User: The target is a DUF1659 domain-containing protein from Bacillales.

Target sequence: MAAFNFDSASLKISYVTGVNEQGKAIVTSKTYRNVRDNVEASVVLSVVQAIASLSRYDFLLAEKTETETVDA

Starting antibody Fv, numbered sequentially along each chain: VH: EVQLVQSGAEVKKPGSSVKVSCKASGGTFSDYIISWVRQAPGQGLEWMGVIFIALGATNYAQKFQGRVTITADESTSTAYMELSSLRSEDTAVYYCARLFGHSGVLSSWGQGTLVTVSS VL: NFMLTQPHSVSESPGKTVTISCTRSSGSIRSELVQWYQQRPGSAPTTVIYEENKRPSGVPDRFSGSIDSSSNSASLTISGLKTEDEADYYCQSADVLDQALVFGGGTKLTVL

Structure prediction before any mutation:
């Protein structure tokens, strides 16, 4: 029977770090690799908020990317 | 009150590896953010890397990328730092410290582990 | 990617006031919060100031922290100096975008 199997996950955190000459927000992002399987969104948010508290940049969003393999 | 107790001093030969442990007590280990910081004799504090235990995610200083591995074992409430391909300039006291999530401070420090790299 | 620069050493007499500076090389000192640690010989560092100007429980109120945007620096001020204040002092900030902690080079405080 076919199944998805967890392979890897990463977390990308984005911040507003400035405004360009056209008045648009400059967004800067950093990716954390090796995020474990089955991490709940509430846990991700808690960690992101802890990281964001280290700076006065405006937190914009966090994105989790997950790669799975398909097996028979 | 969070307490961090590290493994004992080690003497290593160049080219070998060392794995230092950091056992935590107090609080909820899975919520911890643990940094590793070293201090060569007579020198300042040097950040090596961090683990976000709840995520399993790590980040390493560029200087140590490829040589350092930081891990955690939730069943024993213990974090580990392994440094490979040791050189004499890796002789240092290695500290684990808990990053306090809402303040960004290293609020609790282990007692330090002296690693001496000599032939 | 910034550095924090501290004077190598400072000295002052008991009862007097000393200020230790921590200057950020690029970006604003206000972008990330600044911490200060005290380290006595043979001991792990301990926190004396966190979040720029806050003291942990048990740290005397003669320790204070401040930020000066015009010089792009943080300062640790110790008033009423005591001989037990003789130690190494480190400032620390975070580079949130590079996910790294950054330490200043450390300052040796001598109390004559």
């Amino acid at each position: 029977m076919a199944a998805f199997n967890f392979d890897s996950a990463s977390l990308k955190i984005s911040y507003v770090t400035g405004v360009n000459e056209q008045g648009k927000a400059i967004v800067t992002s950093k990716t954390y690799r090796n995020v474990r399987d089955n991490v709940e969104a509430s846990v991700v948010l808690s960690v992101v908020q802890a990281i964001a508290s280290l700076s006065r940049y405006d937190f914009l969003l966090a994105e989790k990317t997950e790669t799975e393999t398909v097996d028979a | 009150e969070v307490q961090l107790v590290q493994s004992g001093a080690e003497v290593k030969k160049p080219g070998s590896s060392v794995k230092v442990s950091c056992k935590a007590s107090g609080g909820t280990f899975s919520d911890y953010i643990i940094s590793w910081v070293r201090q060569a004799p007579g020198q300042g504090l040097e950040w090596m890397g961090v683990i976000f235990i709840a995520l399993g995610a790590t980040n390493y200083a560029q200087k140590f990328q490829g040589r350092v591995t930081i891990t955690a074992d939730e069943s024993t409430s213990t974090a580990y730092m392994e440094l490979s391909s040791l050189r004499s300039e890796d002789t240092a006291v290695y500290y684990c410290a808990r990053l306090f999530g809402h303040s960004g401070v290293l609020s609790s420090w282990g007692q330090g582990t002296l690693v001496t790299v000599s032939s | 990617n910034f550095m924090l620069t501290q004077p190598h050493s400072v000295s002052e007499s008991p009862g007097k006031t000393v200020t230790i500076s921590c200057t950020r090389s690029s970006g604003s000192i206000r972008s990330e919060l600044v911490q200060w640690y005290q380290q006595r010989p043979g001991s792990a560092p301990t926190t004396v100031i966190y979040e720029e100007n806050k003291r942990p429980s048990g740290v005397p109120d003669r320790f204070s922290g401040s930020i000066d945007s015009s010089s792009n620096s943080a300062s640790l001020t110790i008033s009423g100096l005591k001989t037990e204040d003789e130690a190494d002092y480190y400032c620390q900030s975070a580079d949130v975008l590079d996910q790294a902690l950054v330490f200043g080079g450390g300052t040796k405080l001598t109390v004559l």

All structures and binding outcomes here are computational estimates, and none has been measured.

Heavy-chain I53 makes a backbone hydrogen bond to target R36, and heavy-chain T58 grazes target R33 and N34. Does I53->V with T58->N leave binding intact?

Model: No, the pair is predicted to impair it. The variant cannot be placed reliably on the target, so contacts offer no explanation, and neither substitution can be blamed alone.

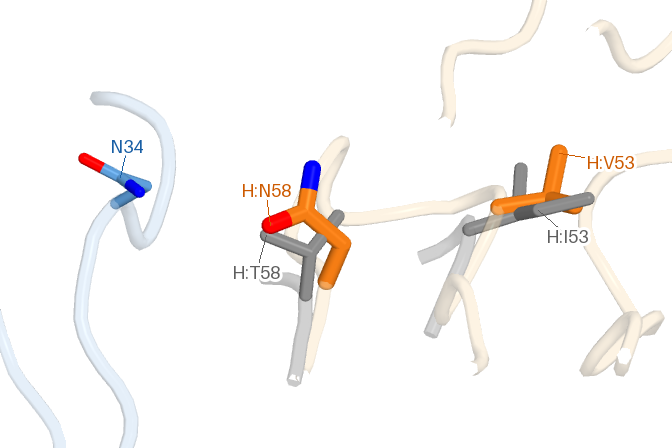
Heavy-chain I53->V and T58->N overlaid on the starting pose near target N34, with old side chains gray, new ones orange and target residues blue. Dashes in these pictures mark polar contacts in a single prediction; some don't hold up in repeat predictions, and the text doesn't count them.

User: I'm thinking about heavy-chain T58->E alone, at that same glancing contact. Worth it?

Model: Probably not; binding is predicted to fall. Again no dependable binding mode emerges, leaving the cause open. The starting antibody remains the working design.

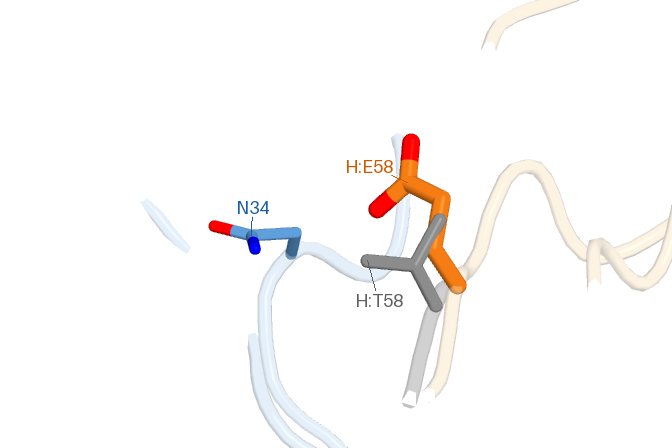
Heavy-chain T58->E overlaid on the starting pose near target N34.

User: Light-chain A94 only just reaches target L54. Should I prioritize A94->F?

Model: Yes, predicted binding rises, and this becomes the working design. Phenylalanine rests against L54 on the target's helix, probably burying hydrophobic surface that alanine is too small to cover.

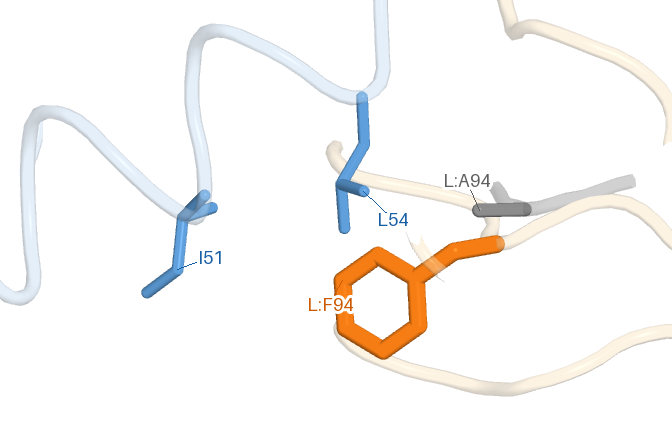
Light-chain A94->F with target I51 and L54.

User: Light-chain E32 now brushes target L54, S55 and Y57. Light-chain L97 lies against target T17, T28, K30 and Y57, with a backbone hydrogen bond to K30. Does E32->S with L97->Y preserve binding?

Model: Yes, and it is predicted to improve it, so both carry forward. S32 settles against target S55, and Y97 covers the target's strand residues T17 and T28. Heavy-chain F52 gains contact with target V47 and light-chain Q99 hydrogen-bonds to target Y32, while light-chain V96 loses target L54. A compact serine may fit the loop better, or a flat ring may suit the strands, but their effects cannot be separated.

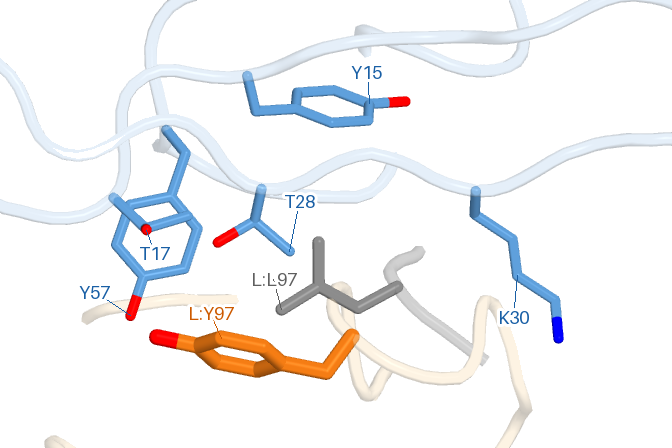
Light-chain L97->Y with target Y15, T17, T28, K30 and Y57.

User: Light-chain F94 now sits against target L54 and S55. Is F94->Y worth making?

Model: Probably not; modelled binding drops. Tyrosine keeps L54 but loses S55. Its hydroxyl may be costly to bury beside the hydrophobic helix, so F94 stays.

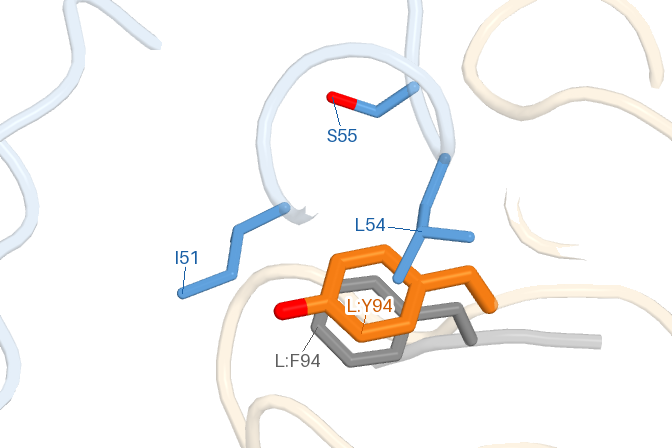
Light-chain F94->Y with target I51, L54 and S55.

User: Light-chain Y97 covers target T17 and T28. Should Y97->K be a priority?

Model: No, predicted binding falls sharply. Lysine retains only T28, and light-chain V96 loses target Y15, although light-chain L33 gains a backbone bond with target L54 and light-chain F94 reaches target I51. A flexible, charged chain probably covers these strands less well than a ring.

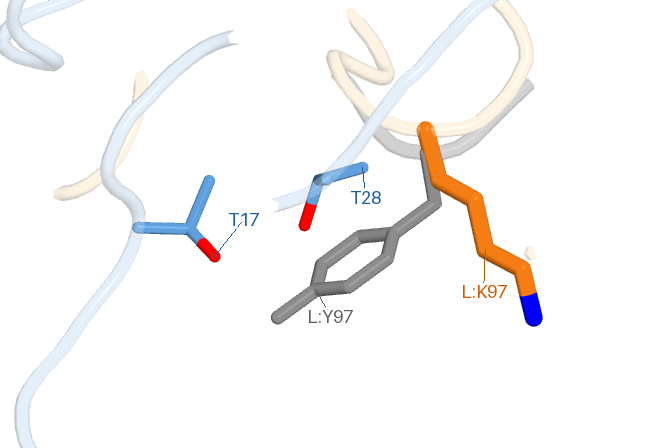
Light-chain Y97->K with target T17 and T28.

User: Light-chain Q99 lies along target K30 and Y32 and hydrogen-bonds to the latter. Does Q99->Y leave binding intact?

Model: No, it severely impairs predicted binding. Tyrosine touches target Y32 and I51 but gives up both K30 and the hydrogen bond. This suggests that glutamine's amide matters more than added bulk.

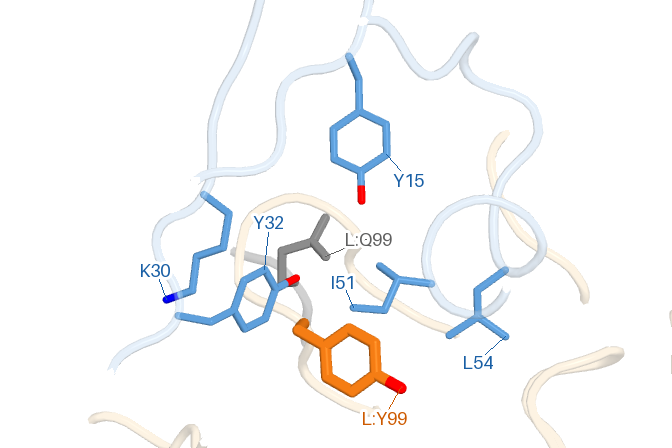
Light-chain Q99->Y with target Y15, K30, Y32, I51 and L54.

User: What about light-chain F94->E with Q99->L? F94 contacts target L54 and S55, and Q99 contacts target K30 and Y32. Worth it?

Model: Probably not; a large loss is predicted, with no trustworthy structure to inspect. Placing a charge beside leucine and removing a hydrogen-bonding amide could each contribute.

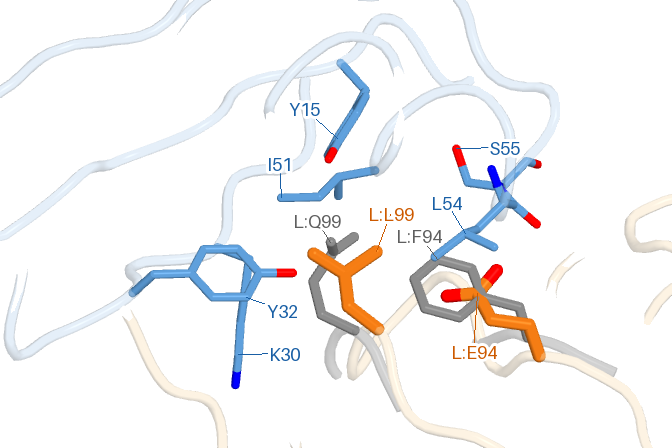
Light-chain F94->E and Q99->L with target Y15, K30, Y32, I51, L54 and S55.

User: Heavy-chain G104 skims target L54, while light-chain F94 meets both L54 and S55. Should I prioritize G104->M together with F94->Y?

Model: No, computed binding falls. Methionine reaches target A50 and L54, and light-chain L33 adds a backbone bond with L54, but Y94 again loses target S55. Since F94->Y is unfavorable alone, it may explain the decline. Methionine's own effect is unknown, and neither substitution is kept.

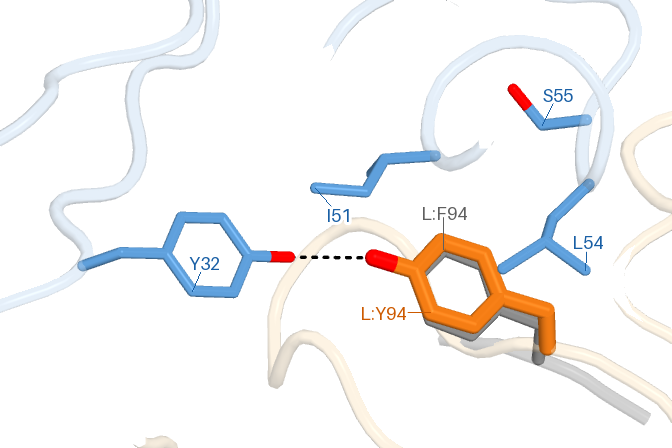
Light-chain F94->Y with target Y32, I51, L54 and S55.

User: Light-chain S31 pairs backbone to backbone with target R56 and leans on target Y57. Does binding hold up with S31->Q?

Model: No, it is predicted to weaken. Glutamine keeps both contacts and adds a hydrogen bond to Y57, while heavy-chain T58 gains one to target N34. The contacts do not explain the loss.

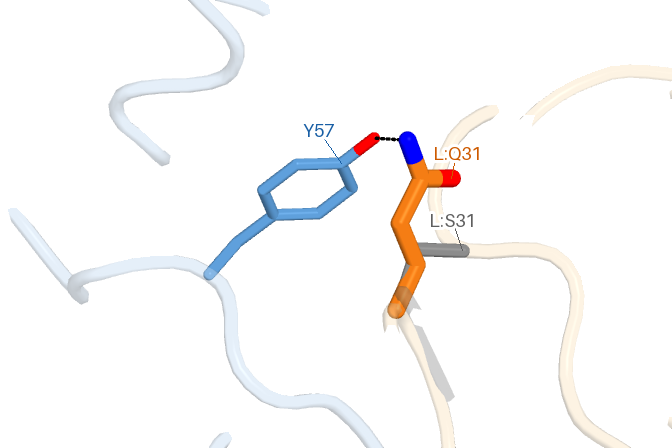
Light-chain S31->Q with target Y57.

User: Heavy-chain A57 lightly touches target Y32 through V35, and light-chain F94 rests on target L54 and S55. Is A57->T with F94->L worthwhile?

Model: Probably not; binding is expected to fall. Threonine fits against target Y32 and V35 and hydrogen-bonds to the R33 backbone, while leucine keeps only target L54. Backbone bonds to target S53 and S55 rearrange, and light-chain V96 and Y97 lose target Y15 and T17, respectively. Looser light-chain packing may outweigh the gains, though neither substitution is isolated.

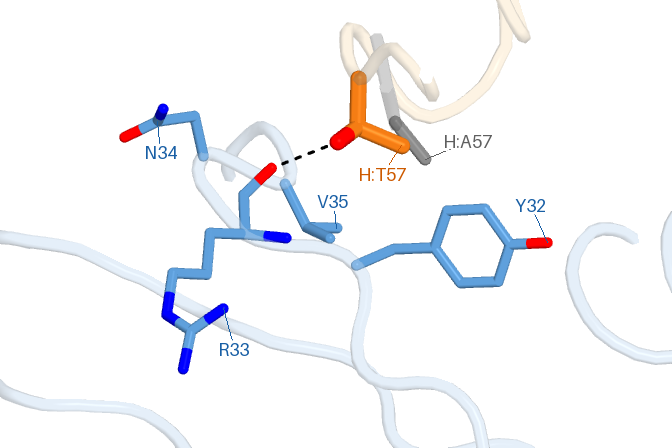
Heavy-chain A57->T with target Y32, R33, N34 and V35.

User: Light-chain V96 nestles among target Y15, S55 and Y57. Should I put V96->Q high on my list?

Model: No, predicted binding drops steeply. Glutamine keeps those neighbors and hydrogen-bonds to S55, and heavy-chain H102 gains a backbone bond to target S53, so the contacts do not account for it. Possibly the amide pays too much for shedding water in a space that suits valine.

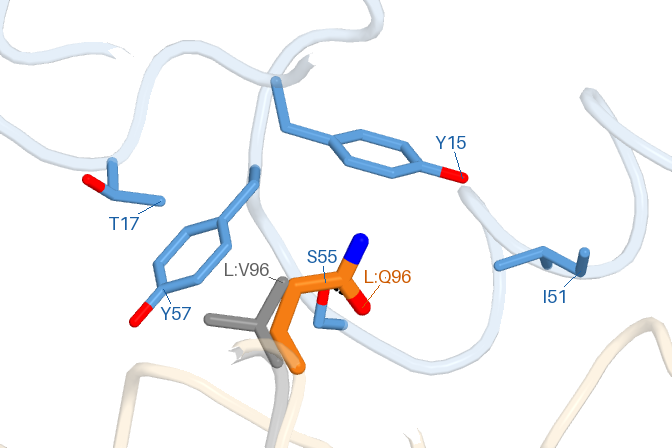
Light-chain V96->Q with target Y15, T17, I51, S55 and Y57.

User: Back at light-chain Q99, which touches target K30 and hydrogen-bonds to target Y32, does Q99->I leave binding intact?

Model: No, modelled binding is much weaker. Isoleucine still touches both residues, and heavy-chain A57 gains contact with Y32, but the hydrogen bond disappears. Tyrosine loses it too, which points to that bond as the likely reason Q99 is favored.

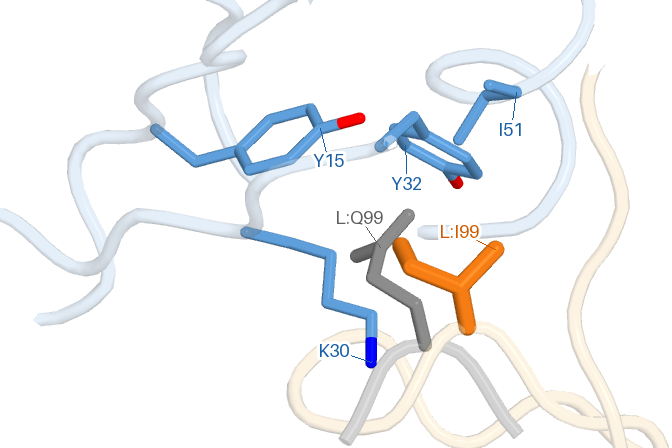
Light-chain Q99->I with target Y15, K30, Y32 and I51.

User: I'm considering light-chain S31->R, where serine bonds to the target R56 backbone and touches target Y57. Worth it?

Model: Probably not; a major loss is predicted. Both contacts persist, and heavy-chain H102 adds a backbone bond to target S53, so no lost contact explains it. With glutamine also unfavorable, this position may prefer a small residue, and positive charge near R56 could add a further penalty.

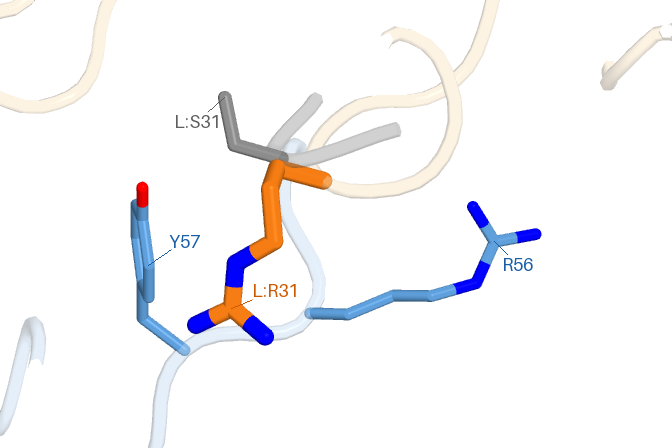
Light-chain S31->R with target R56 and Y57.

User: Heavy-chain L55 shares a backbone hydrogen bond with target R36 and contacts target V39, V44 and V47. Should I prioritize L55->W?

Model: Yes, predicted binding rises, and W55 joins the working design. It keeps the R36 bond and, though it leaves V39, spans the target's strand residues L11, I13 and Y32 and helix residues V44, V47, V48 and I51. The broad indole ring probably fills a hydrophobic pocket between strands and helix that leucine only partly occupies.

Elsewhere, light-chain L33 gains a backbone bond with target L54 and contact with target R56, and light-chain F94 reaches target I51. Heavy-chain G101 loses its bond to target S53.

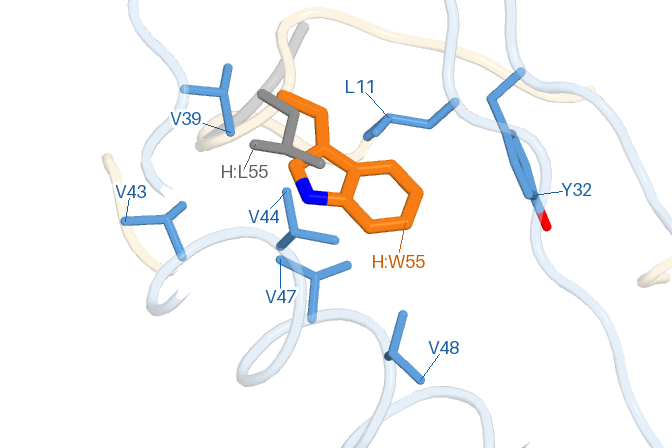
Heavy-chain L55->W with target L11, Y32, V39, V43, V44, V47 and V48.

User: Which variant ranks highest overall?

Model: The one combining heavy-chain L55->W with light-chain E32->S, A94->F and L97->Y. It is predicted to bind far better than the start, and its interface is modelled with confidence.

Its sequence: VH: EVQLVQSGAEVKKPGSSVKVSCKASGGTFSDYIISWVRQAPGQGLEWMGVIFIAWGATNYAQKFQGRVTITADESTSTAYMELSSLRSEDTAVYYCARLFGHSGVLSSWGQGTLVTVSS VL: NFMLTQPHSVSESPGKTVTISCTRSSGSIRSSLVQWYQQRPGSAPTTVIYEENKRPSGVPDRFSGSIDSSSNSASLTISGLKTEDEADYYCQSFDVYDQALVFGGGTKLTVL

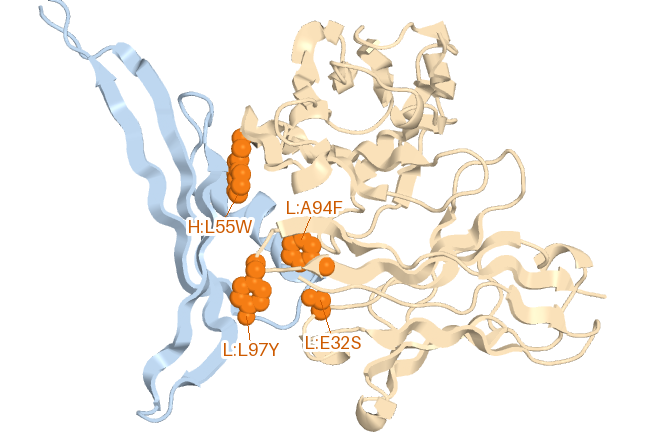
The whole final complex, with the target pale blue, the binder pale orange and the substituted side chains as orange spheres.

User: What does this target want from a binder?

Model: The predictions favor aromatic side chains along the target's hydrophobic helix: heavy-chain W55 between helix and strands, heavy-chain F52 against target Y32, V47 and I51, and light-chain F94 against target I51 and L54. On the strands, they favor the light chain's compact, nonpolar V96 beside target Y15, its Y97 ring over target T17 and T28, and its Q99 amide bonded to target Y32.

Beside the target's S55 to Y57 loop, they favor a small serine at light-chain 31, and possibly at 32. The backbones of light-chain R30, S31 and L33 hold this region through target R56 and L54, and light-chain E52 forms a salt bridge with R56.

They disfavor, in the light chain, long side chains at 31, tyrosine at 94, glutamine at 96, lysine at 97 and loss of the amide at 99, as well as glutamate at heavy-chain 58. An extra hydrogen bond alone does not ensure better predicted binding.